Mutational trials of a nanobody against TusB

The target was protein TusB from Gammaproteobacteria.

Target sequence: MTLHLVTASPFSSPALEQCLAQLGDKDGILLLEDGVYALNAPSWQRRLNALNQPVYVLQSDCLARGMGESPALFHSVDMASVVELTLEYNNSLTWT

Starting nanobody sequence, numbered sequentially rather than by an antibody scheme: EVQLVESGGGLVQAGGSLRLSCVASGILDPDSLSAWYRQPPGNERDWVATILGDRLYYADSVKGRFTVSRDNAKNTLYLQMNSLEPEDTATYYCWDAGNRIWGQGTLVTVSS

Predicted starting complex, target first:
């Protein structure tokens, strides 16, 4: 069970594509920093919504970028919840 | 095997300052999430601060008073605590998500 932290925008980096290529069945994805910009692309929203794995979005990074509420299938979390997620998963990887 | 050891805790008067250190026995990935938690006596643990790369995050209760930092050359995380208050009394732990390891904790007691 790996928590994947995606910090780079899919508009400028292959980070999210690379993450999906290595995503295990019991893994989770956390979008933070510029990674939250994935939510600005309908094609990325559809790909992420099609996953069986949970997708988390750091609320403060969305607010800092002027973004609205995340879609219902994405879990909006604060940083305290992010740290709890790192404890719940067996390891974590950061994609930049 | 990486281990984390916190130090710098102690007894301090309200309004005082302390600097906590969390020394790793191996390499900490600078792109990994590291955090400080605290557990007040008889209560559940509370998140305090997070460092992820160059990014710093703080709980509202400590924002403006605490500063988290990292010295990559020394594989050490720091927590600078200023303007300490009695409610800051707790055992402080560091957590590194890359190695999935806790430190043993260091006790901070703030007297009025």
């Amino acid at each position: 069970m790996t928590l994947h932290l995606v910090t780079a925008s899919p508009f400028s980096s292959p980070a999210l594509e690379q993450c999906l290529a290595q995503l295990g069945d019991k893994d989770g994805i956390l979008l933070l920093e510029d990674g939250v910009y994935a939510l600005n692309a309908p094609s990325w929203q559809r790909r992420l919504n099609a996953l069986n794995q949970p997708v988390y979005v750091l609320q403060s990074d969305c607010l800092a970028r002027g973004m609205g509420e995340s879609p219902a299938l994405f879990h909006s979390v604060d940083m305290a919840s992010v740290v709890e997620l790192t404890l719940e998963y067996n390891n974590s990887l950061t994609w930049t | 095997e990486v281990q984390l050891v916190e130090s710098g805790g102690g007894l301090v008067q309200a309004g005082g300052s302390l600097r906590l250190s969390c020394v790793a026995s191996g390499i900490l990935d600078p792109d990994s999430l590291s955090a400080w938690y605290r557990q007040p006596p008889g209560n559940e643990r509370d998140w305090v601060a997070t460092i992820l790369g160059d990014r710093l995050y703080y709980a509202d209760s400590v924002k403006g008073r605490f500063t988290v930092s990292r010295d990559n050359a020394k594989n050490t995380l720091y927590l600078q605590m200023n303007s300490l208050e009695p409610e800051d009394t707790a055992t402080y732990y560091c957590w590194d998500a890359g190695n999935r390891i806790w430190g043993q904790g260091t006790l901070v007691t703030v007297s009025s």

All structures and effects on binding were computed, and none was tested experimentally.

Trial 1 introduced D31N+S32G into the binder's CDR1, where D31 made a backbone hydrogen bond to target T94 and S32 grazed the same residue. In this variant, the predicted interaction was essentially preserved, and the starting design remained the incumbent. Both new residues only brushed T94, suggesting that the hydrogen bond contributed little.

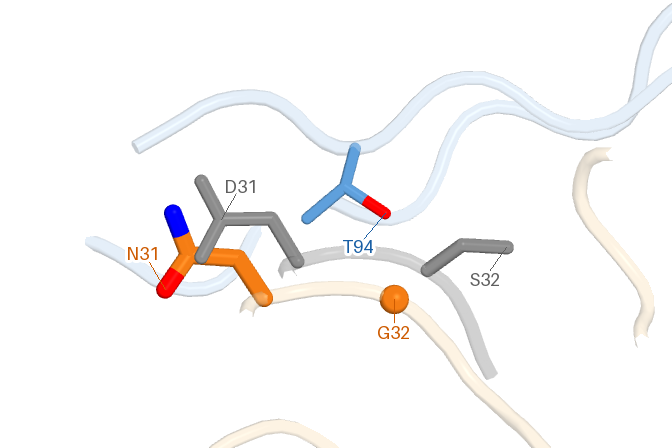
D31N+S32G beside target T94, with old side chains gray, new ones orange and target residues blue. In every panel, a dashed line is a polar contact in that particular model; the text goes by what most predictions agree on, which may be fewer bonds.

Trial 2 made L52I in CDR2, where leucine packed against target L32. The mutation amounted to a predicted upgrade and was carried forward. I52 lightly touched target L32, E33 and M79, while binder Y57 gained packing against target D61. The branch nearer the backbone may have helped seat the surrounding residues.

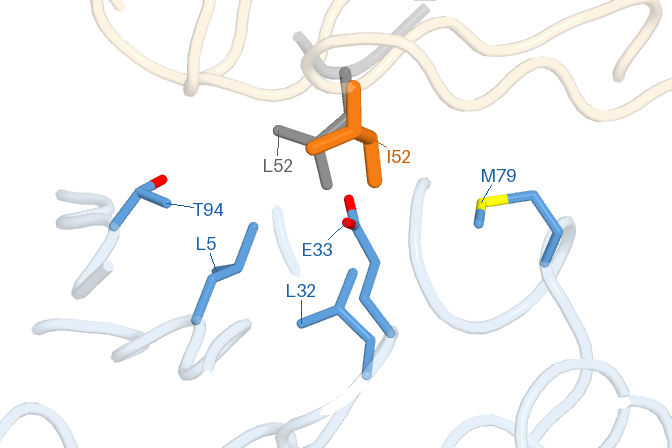
L52I with target L5, L32, E33, M79 and T94.

Trial 3 tested D31A+R100D. D31 contacted target T94 and T96, and R100 in CDR3 hydrogen-bonded to the backbone of target T86, L87, Y89 and N90. Predicted affinity was greatly reduced, and no reliable binding pose emerged. Arginine suits the carbonyls exposed at a helix end, which aspartate would probably repel, although D31A may also have contributed.

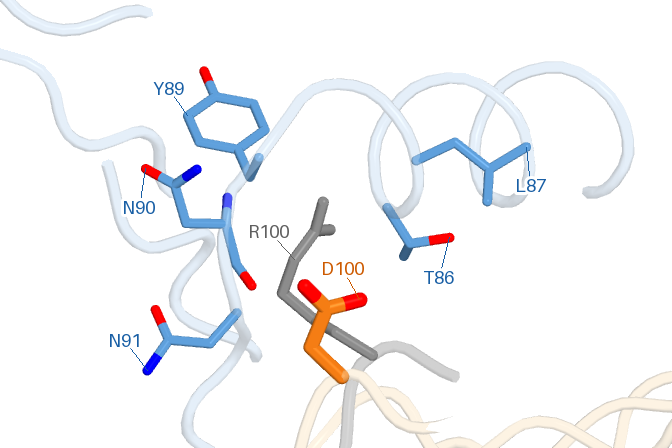
R100D with target T86, L87, Y89, N90 and N91.

Trial 4, S32F+R100P, replaced the serine bordering target T94 and the same backbone-binding arginine. With this pair included, the binder was expected to fall far short of the incumbent. Its placement was uncertain. Proline cannot donate arginine's hydrogen bonds, and phenylalanine may have crowded CDR1.

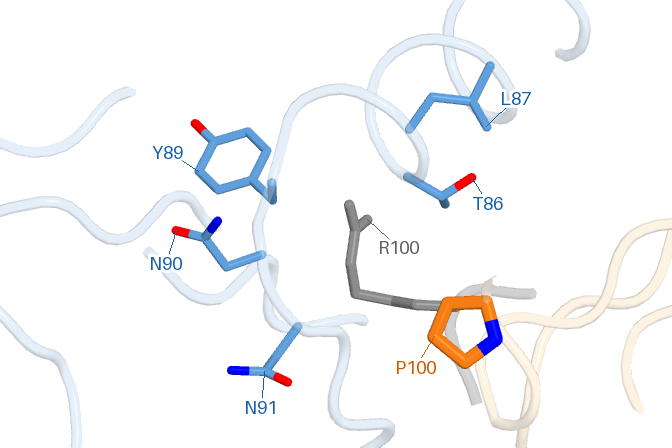
R100P, overlaid on the earlier design's pose, with target T86, L87, Y89, N90 and N91.

Trial 5 combined L33G+T50S+I52L. Binder L33 rested on target T86, T50 on target M79, and I52 lay loosely against target L32, E33 and M79. The modelled interaction was severely weakened, leaving no dependable pose. Trimming positions 33 and 50 plausibly removed nonpolar packing, while I52L undid the earlier gain.

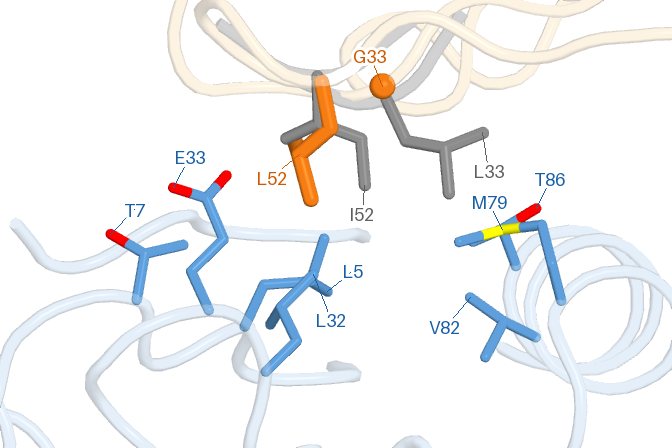
I52L+L33G, overlaid on the earlier design's pose, with target L5, T7, L32, E33, M79, V82 and T86.

Trial 6 made R55Y+Y57L in CDR2. R55 formed a salt bridge with target E33 but lay near target R65; Y57 packed against target L58, D61 and M79 and hydrogen-bonded to D61. The pair represented a large predicted downgrade. New contacts could not be assigned, but leucine lacks tyrosine's ring and hydroxyl, a likely part of the cost.

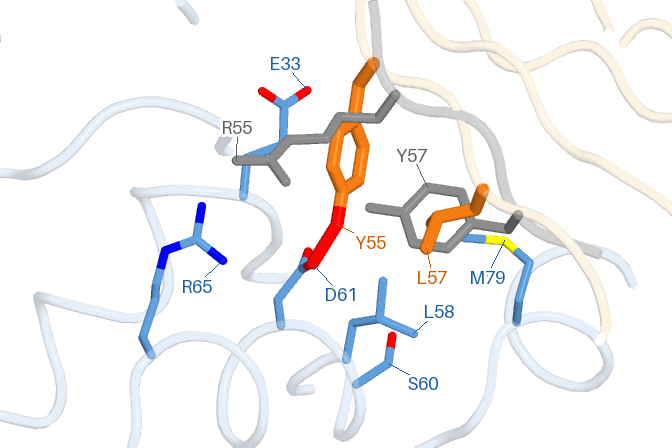
R55Y+Y57L with target E33, L58, S60, D61, R65 and M79.

Trial 7, D31N+R55A, removed the charges of the aspartate contacting target T94 and T96 and the arginine near target E33 and R65. Computed affinity improved, and this variant became the incumbent. N31 kept the backbone hydrogen bond to T94, A55 packed against E33, and binder Y57 gained a hydrogen bond to E33. Relieving repulsion from R65 and freeing E33 for the tyrosine may have outweighed the lost salt bridge, though neither mutation was tested alone.

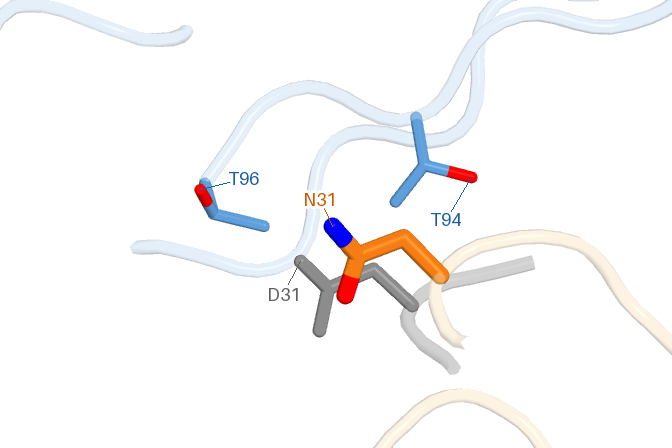
D31N with target T94 and T96.

Trial 8 introduced T50M+R100V, replacing the threonine on target M79 and the arginine at the target's helix end. Carrying both, the binder was predicted to underperform the incumbent. M50 reached target V83 and V100 met target N91, without arginine's hydrogen bonds. Despite some new packing elsewhere, binder A35 and W47 lost packing on target V83 and A80, respectively, and binder W95 lost its hydrogen bond to target T86. The added nonpolar contacts apparently could not compensate.

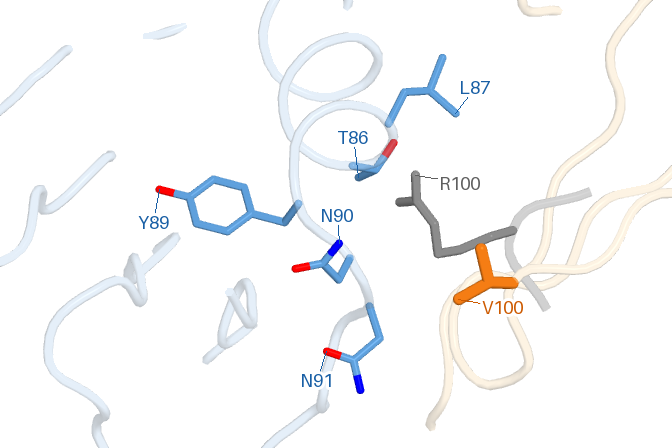
R100V with target T86, L87, Y89, N90 and N91.

Trial 9 tested I52L+A55M, where I52 skimmed target L5, L32 and M79 and A55 touched target E33. In this variant, the predicted interaction was weakened. L52 made only light contacts, while M55 packed against target T7 and E33. These contacts did not explain the loss, although it agreed with the earlier preference for isoleucine over leucine.

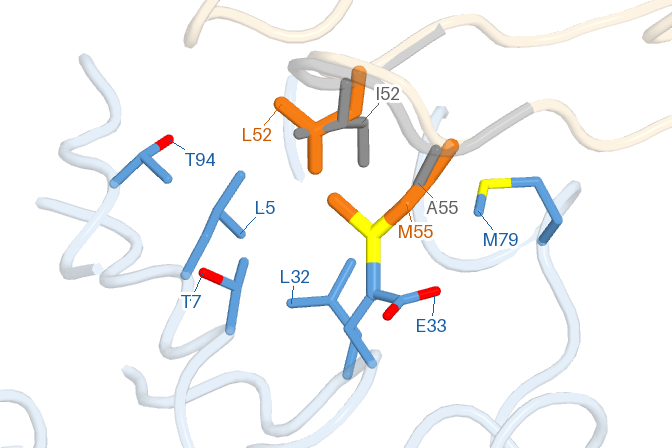
I52L+A55M with target L5, T7, L32, E33, M79 and T94.

Trial 10 made Y57Q alone. The tyrosine hydrogen-bonded to target E33 and D61 and packed against target L58, D61 and M79. This was a major downgrade to computed binding, with no well-defined pose. Glutamine can donate hydrogen bonds, so the ring's reach and packing surface probably mattered.

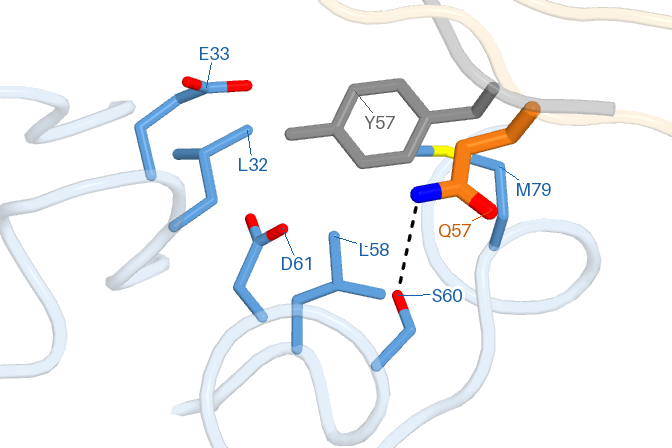
Y57Q with target L32, E33, L58, S60, D61 and M79.

Trial 11, A35V+T50I, enlarged the residues lying against target V83 and M79, respectively. Predicted affinity was reduced. I50 still met M79, but V35 had no consistent partner, and target T86 lost its hydrogen bond with binder W95 and packing with A97 while gaining binder L33. The extra bulk may have shifted the binder along the target helix.

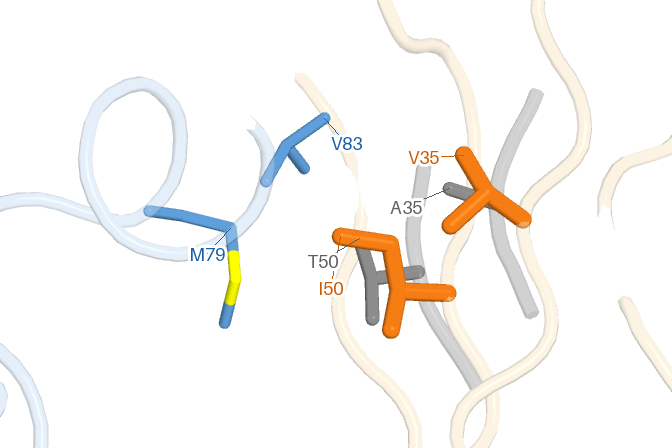
A35V+T50I with target M79 and V83.

Trial 12 applied S32L+Y57D to the serine near target T94 and the tyrosine bonded to target E33 and D61. With these mutations, the binder was expected to trail the incumbent by far, and it could not be placed reliably. Aspartate probably both sacrificed ring packing and repelled the acidic patch; the share of S32L was unresolved.

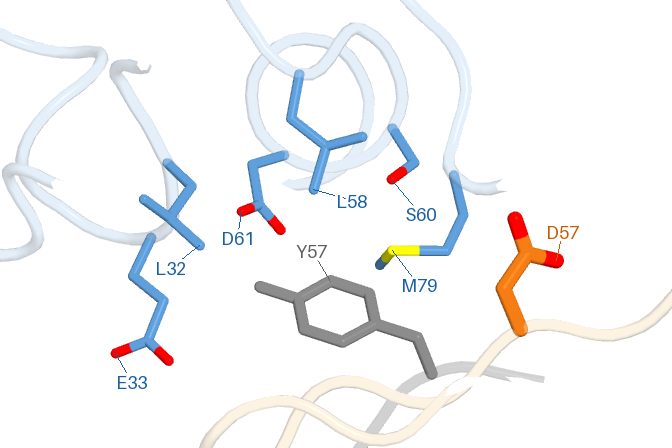
Y57D with target L32, E33, L58, S60, D61 and M79.

Trial 13 tested S32Q+L33R, where S32 grazed target T94 and L33 packed against target L5 and V83. The modelled interaction was greatly weakened, and its geometry was uncertain. Burying a charge against this nonpolar surface was a plausible cause, though not separable from S32Q.

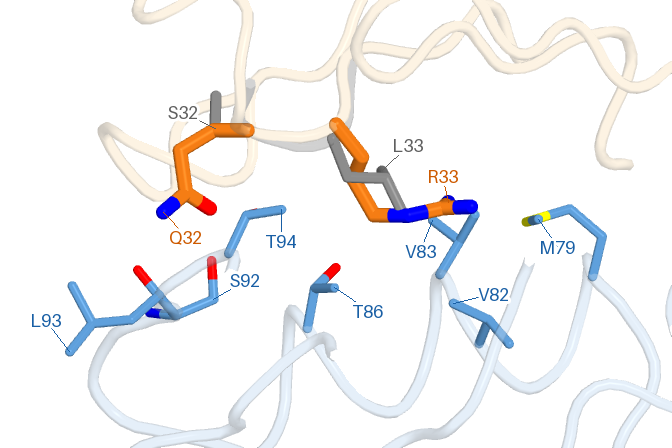
S32Q+L33R, overlaid on the earlier design's pose, with target M79, V82, V83, T86, S92, L93 and T94.

Trial 14, S34M+G53V, changed residues that had no consistent contact with the target. The pair was a predicted upgrade and was retained. M34 still lacked a partner, V53 brushed target T7, T94 and T96, and binder I52 now packed against target L5 and L32. Valine may have steadied CDR2, or methionine may have acted within the nanobody's fold.

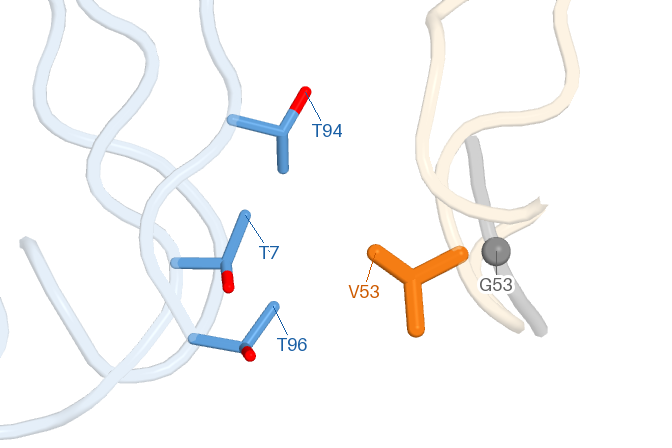
G53V with target T7, T94 and T96.

Trial 15 combined L33I+Y57F+A97Y. L33 touched target L5 and T86, Y57 bonded to target E33 and D61, and A97 packed against target T86 with a backbone hydrogen bond to target S92. Computed affinity fell sharply, and no trustworthy pose was found. The missing hydroxyl at 57, crowding at 97 or altered branching at 33 could each have contributed.

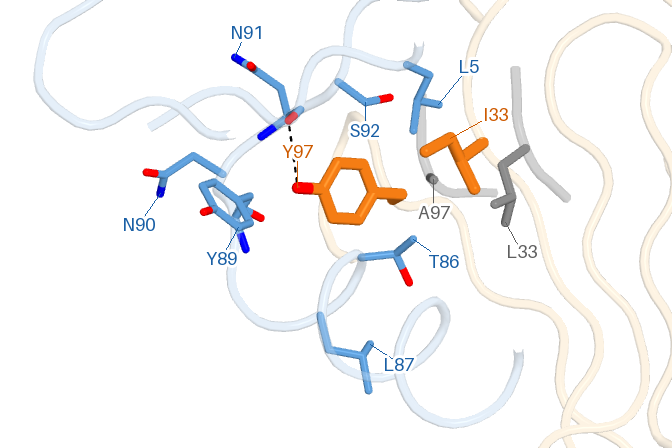
L33I+A97Y with target L5, T86, L87, Y89, N90, N91 and S92.

Trial 16 introduced S32G+L56T+G98T. S32 bordered target T94, L56 had no steady partner, and G98 skimmed target N91 and S92. With this set included, the binder was predicted to outbind the incumbent, which it replaced. G32 and T98 made only light contacts, and T56 no lasting one. Binder N31 and I52 gained packing on target T96 and T7, respectively, while backbone hydrogen bonds to target T94 and S92 disappeared. The loops may have resettled, but the contacts offered no clear explanation.

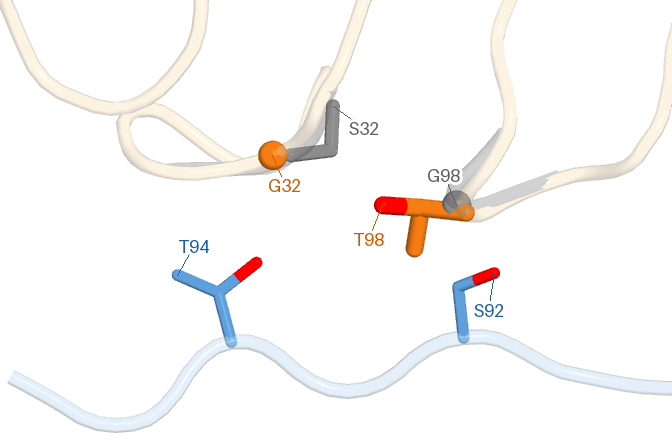
S32G+G98T with target S92 and T94.

Trial 17 made L33S+A35L, where L33 lay against target L5 and T86 and A35 against target V83. In this variant, the predicted interaction was much weaker, with no settled pose. Serine probably gave up nonpolar packing, while leucine may have overfilled the space beside V83.

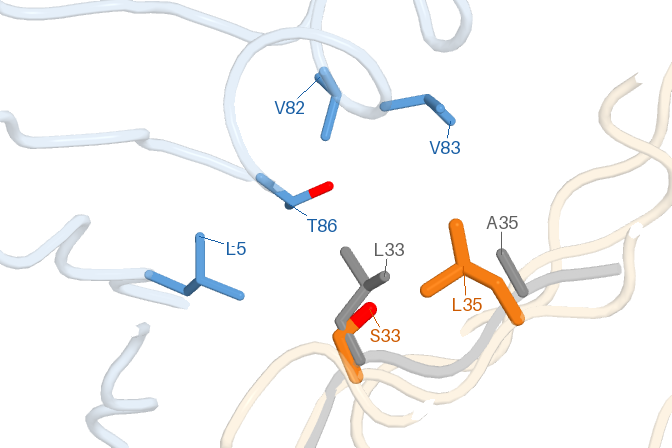
L33S+A35L with target L5, V82, V83 and T86.

Trial 18 tested T50V+I52V. T50 contacted target M79, and I52 contacted target L5, T7, L32 and T94. The pair was roughly neutral for predicted binding and was not adopted. V50 kept M79, whereas V52 retained only L32. Binder A35 and Y37 lost their contacts around target V83 and E84, perhaps offset by new packing of binder W95 on target T86 and restored backbone bonding between binder A97 and target S92.

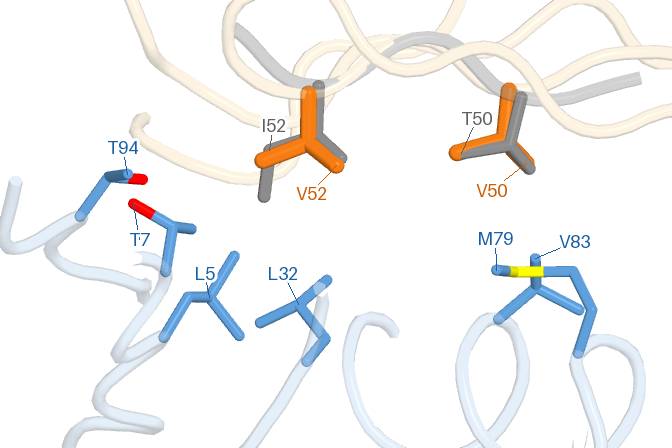
T50V+I52V with target L5, T7, L32, M79, V83 and T94.

Trial 19, Y57L+T98H, replaced the tyrosine spanning target E33, L58, D61 and M79 and the threonine grazing target S92. Predicted affinity was greatly reduced, and the complex could not be modelled with confidence. Loss of the tyrosine was the likelier cause, given Y57Q, although histidine may have added to it.

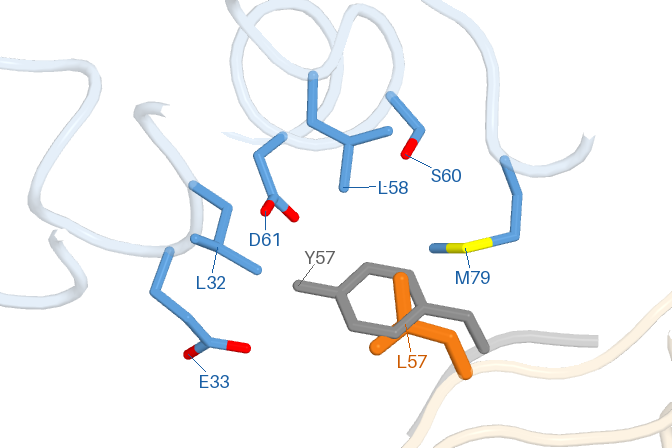
Y57L with target L32, E33, L58, S60, D61 and M79.

The best design was that of trial 16, which carried D31N+S32G+S34M+L52I+G53V+R55A+L56T+G98T. Its interface was modelled with confidence, and it was predicted to bind far better than the starting nanobody.

Final sequence: EVQLVESGGGLVQAGGSLRLSCVASGILDPNGLMAWYRQPPGNERDWVATIIVDATYYADSVKGRFTVSRDNAKNTLYLQMNSLEPEDTATYYCWDATNRIWGQGTLVTVSS

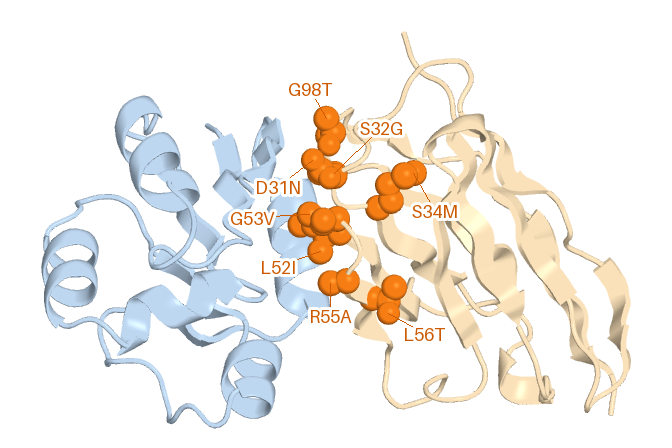
The final complex, with the target pale blue, the binder pale orange and side chains differing from the start as orange spheres.

Overall, the predictions favored a binder with tyrosine at 57, its ring against target L58 and M79 and its hydroxyl available to target E33 and D61. They also favored arginine at 100, bonding to the target backbone at the helix end, and leucine at 33, against target L5 and T86. Every variant altering one of these fared worse, although only position 57 was changed alone. Binder Y37, W47, W95 and W102, never mutated, covered the target helix from M79 to L87.

Around this core, the predictions favored compact side chains: alanine at 35 and 55, threonine or possibly valine at 50, and isoleucine over leucine at 52, with valine tolerated there alongside V50. Binder N31, G32, M34, V53, T56 and T98 were supported only in combination. The changes to avoid, on this computed evidence, were replacing Y57 or R100, placing a small or charged residue at 33, and adding bulk at 35 or 50 against the target helix.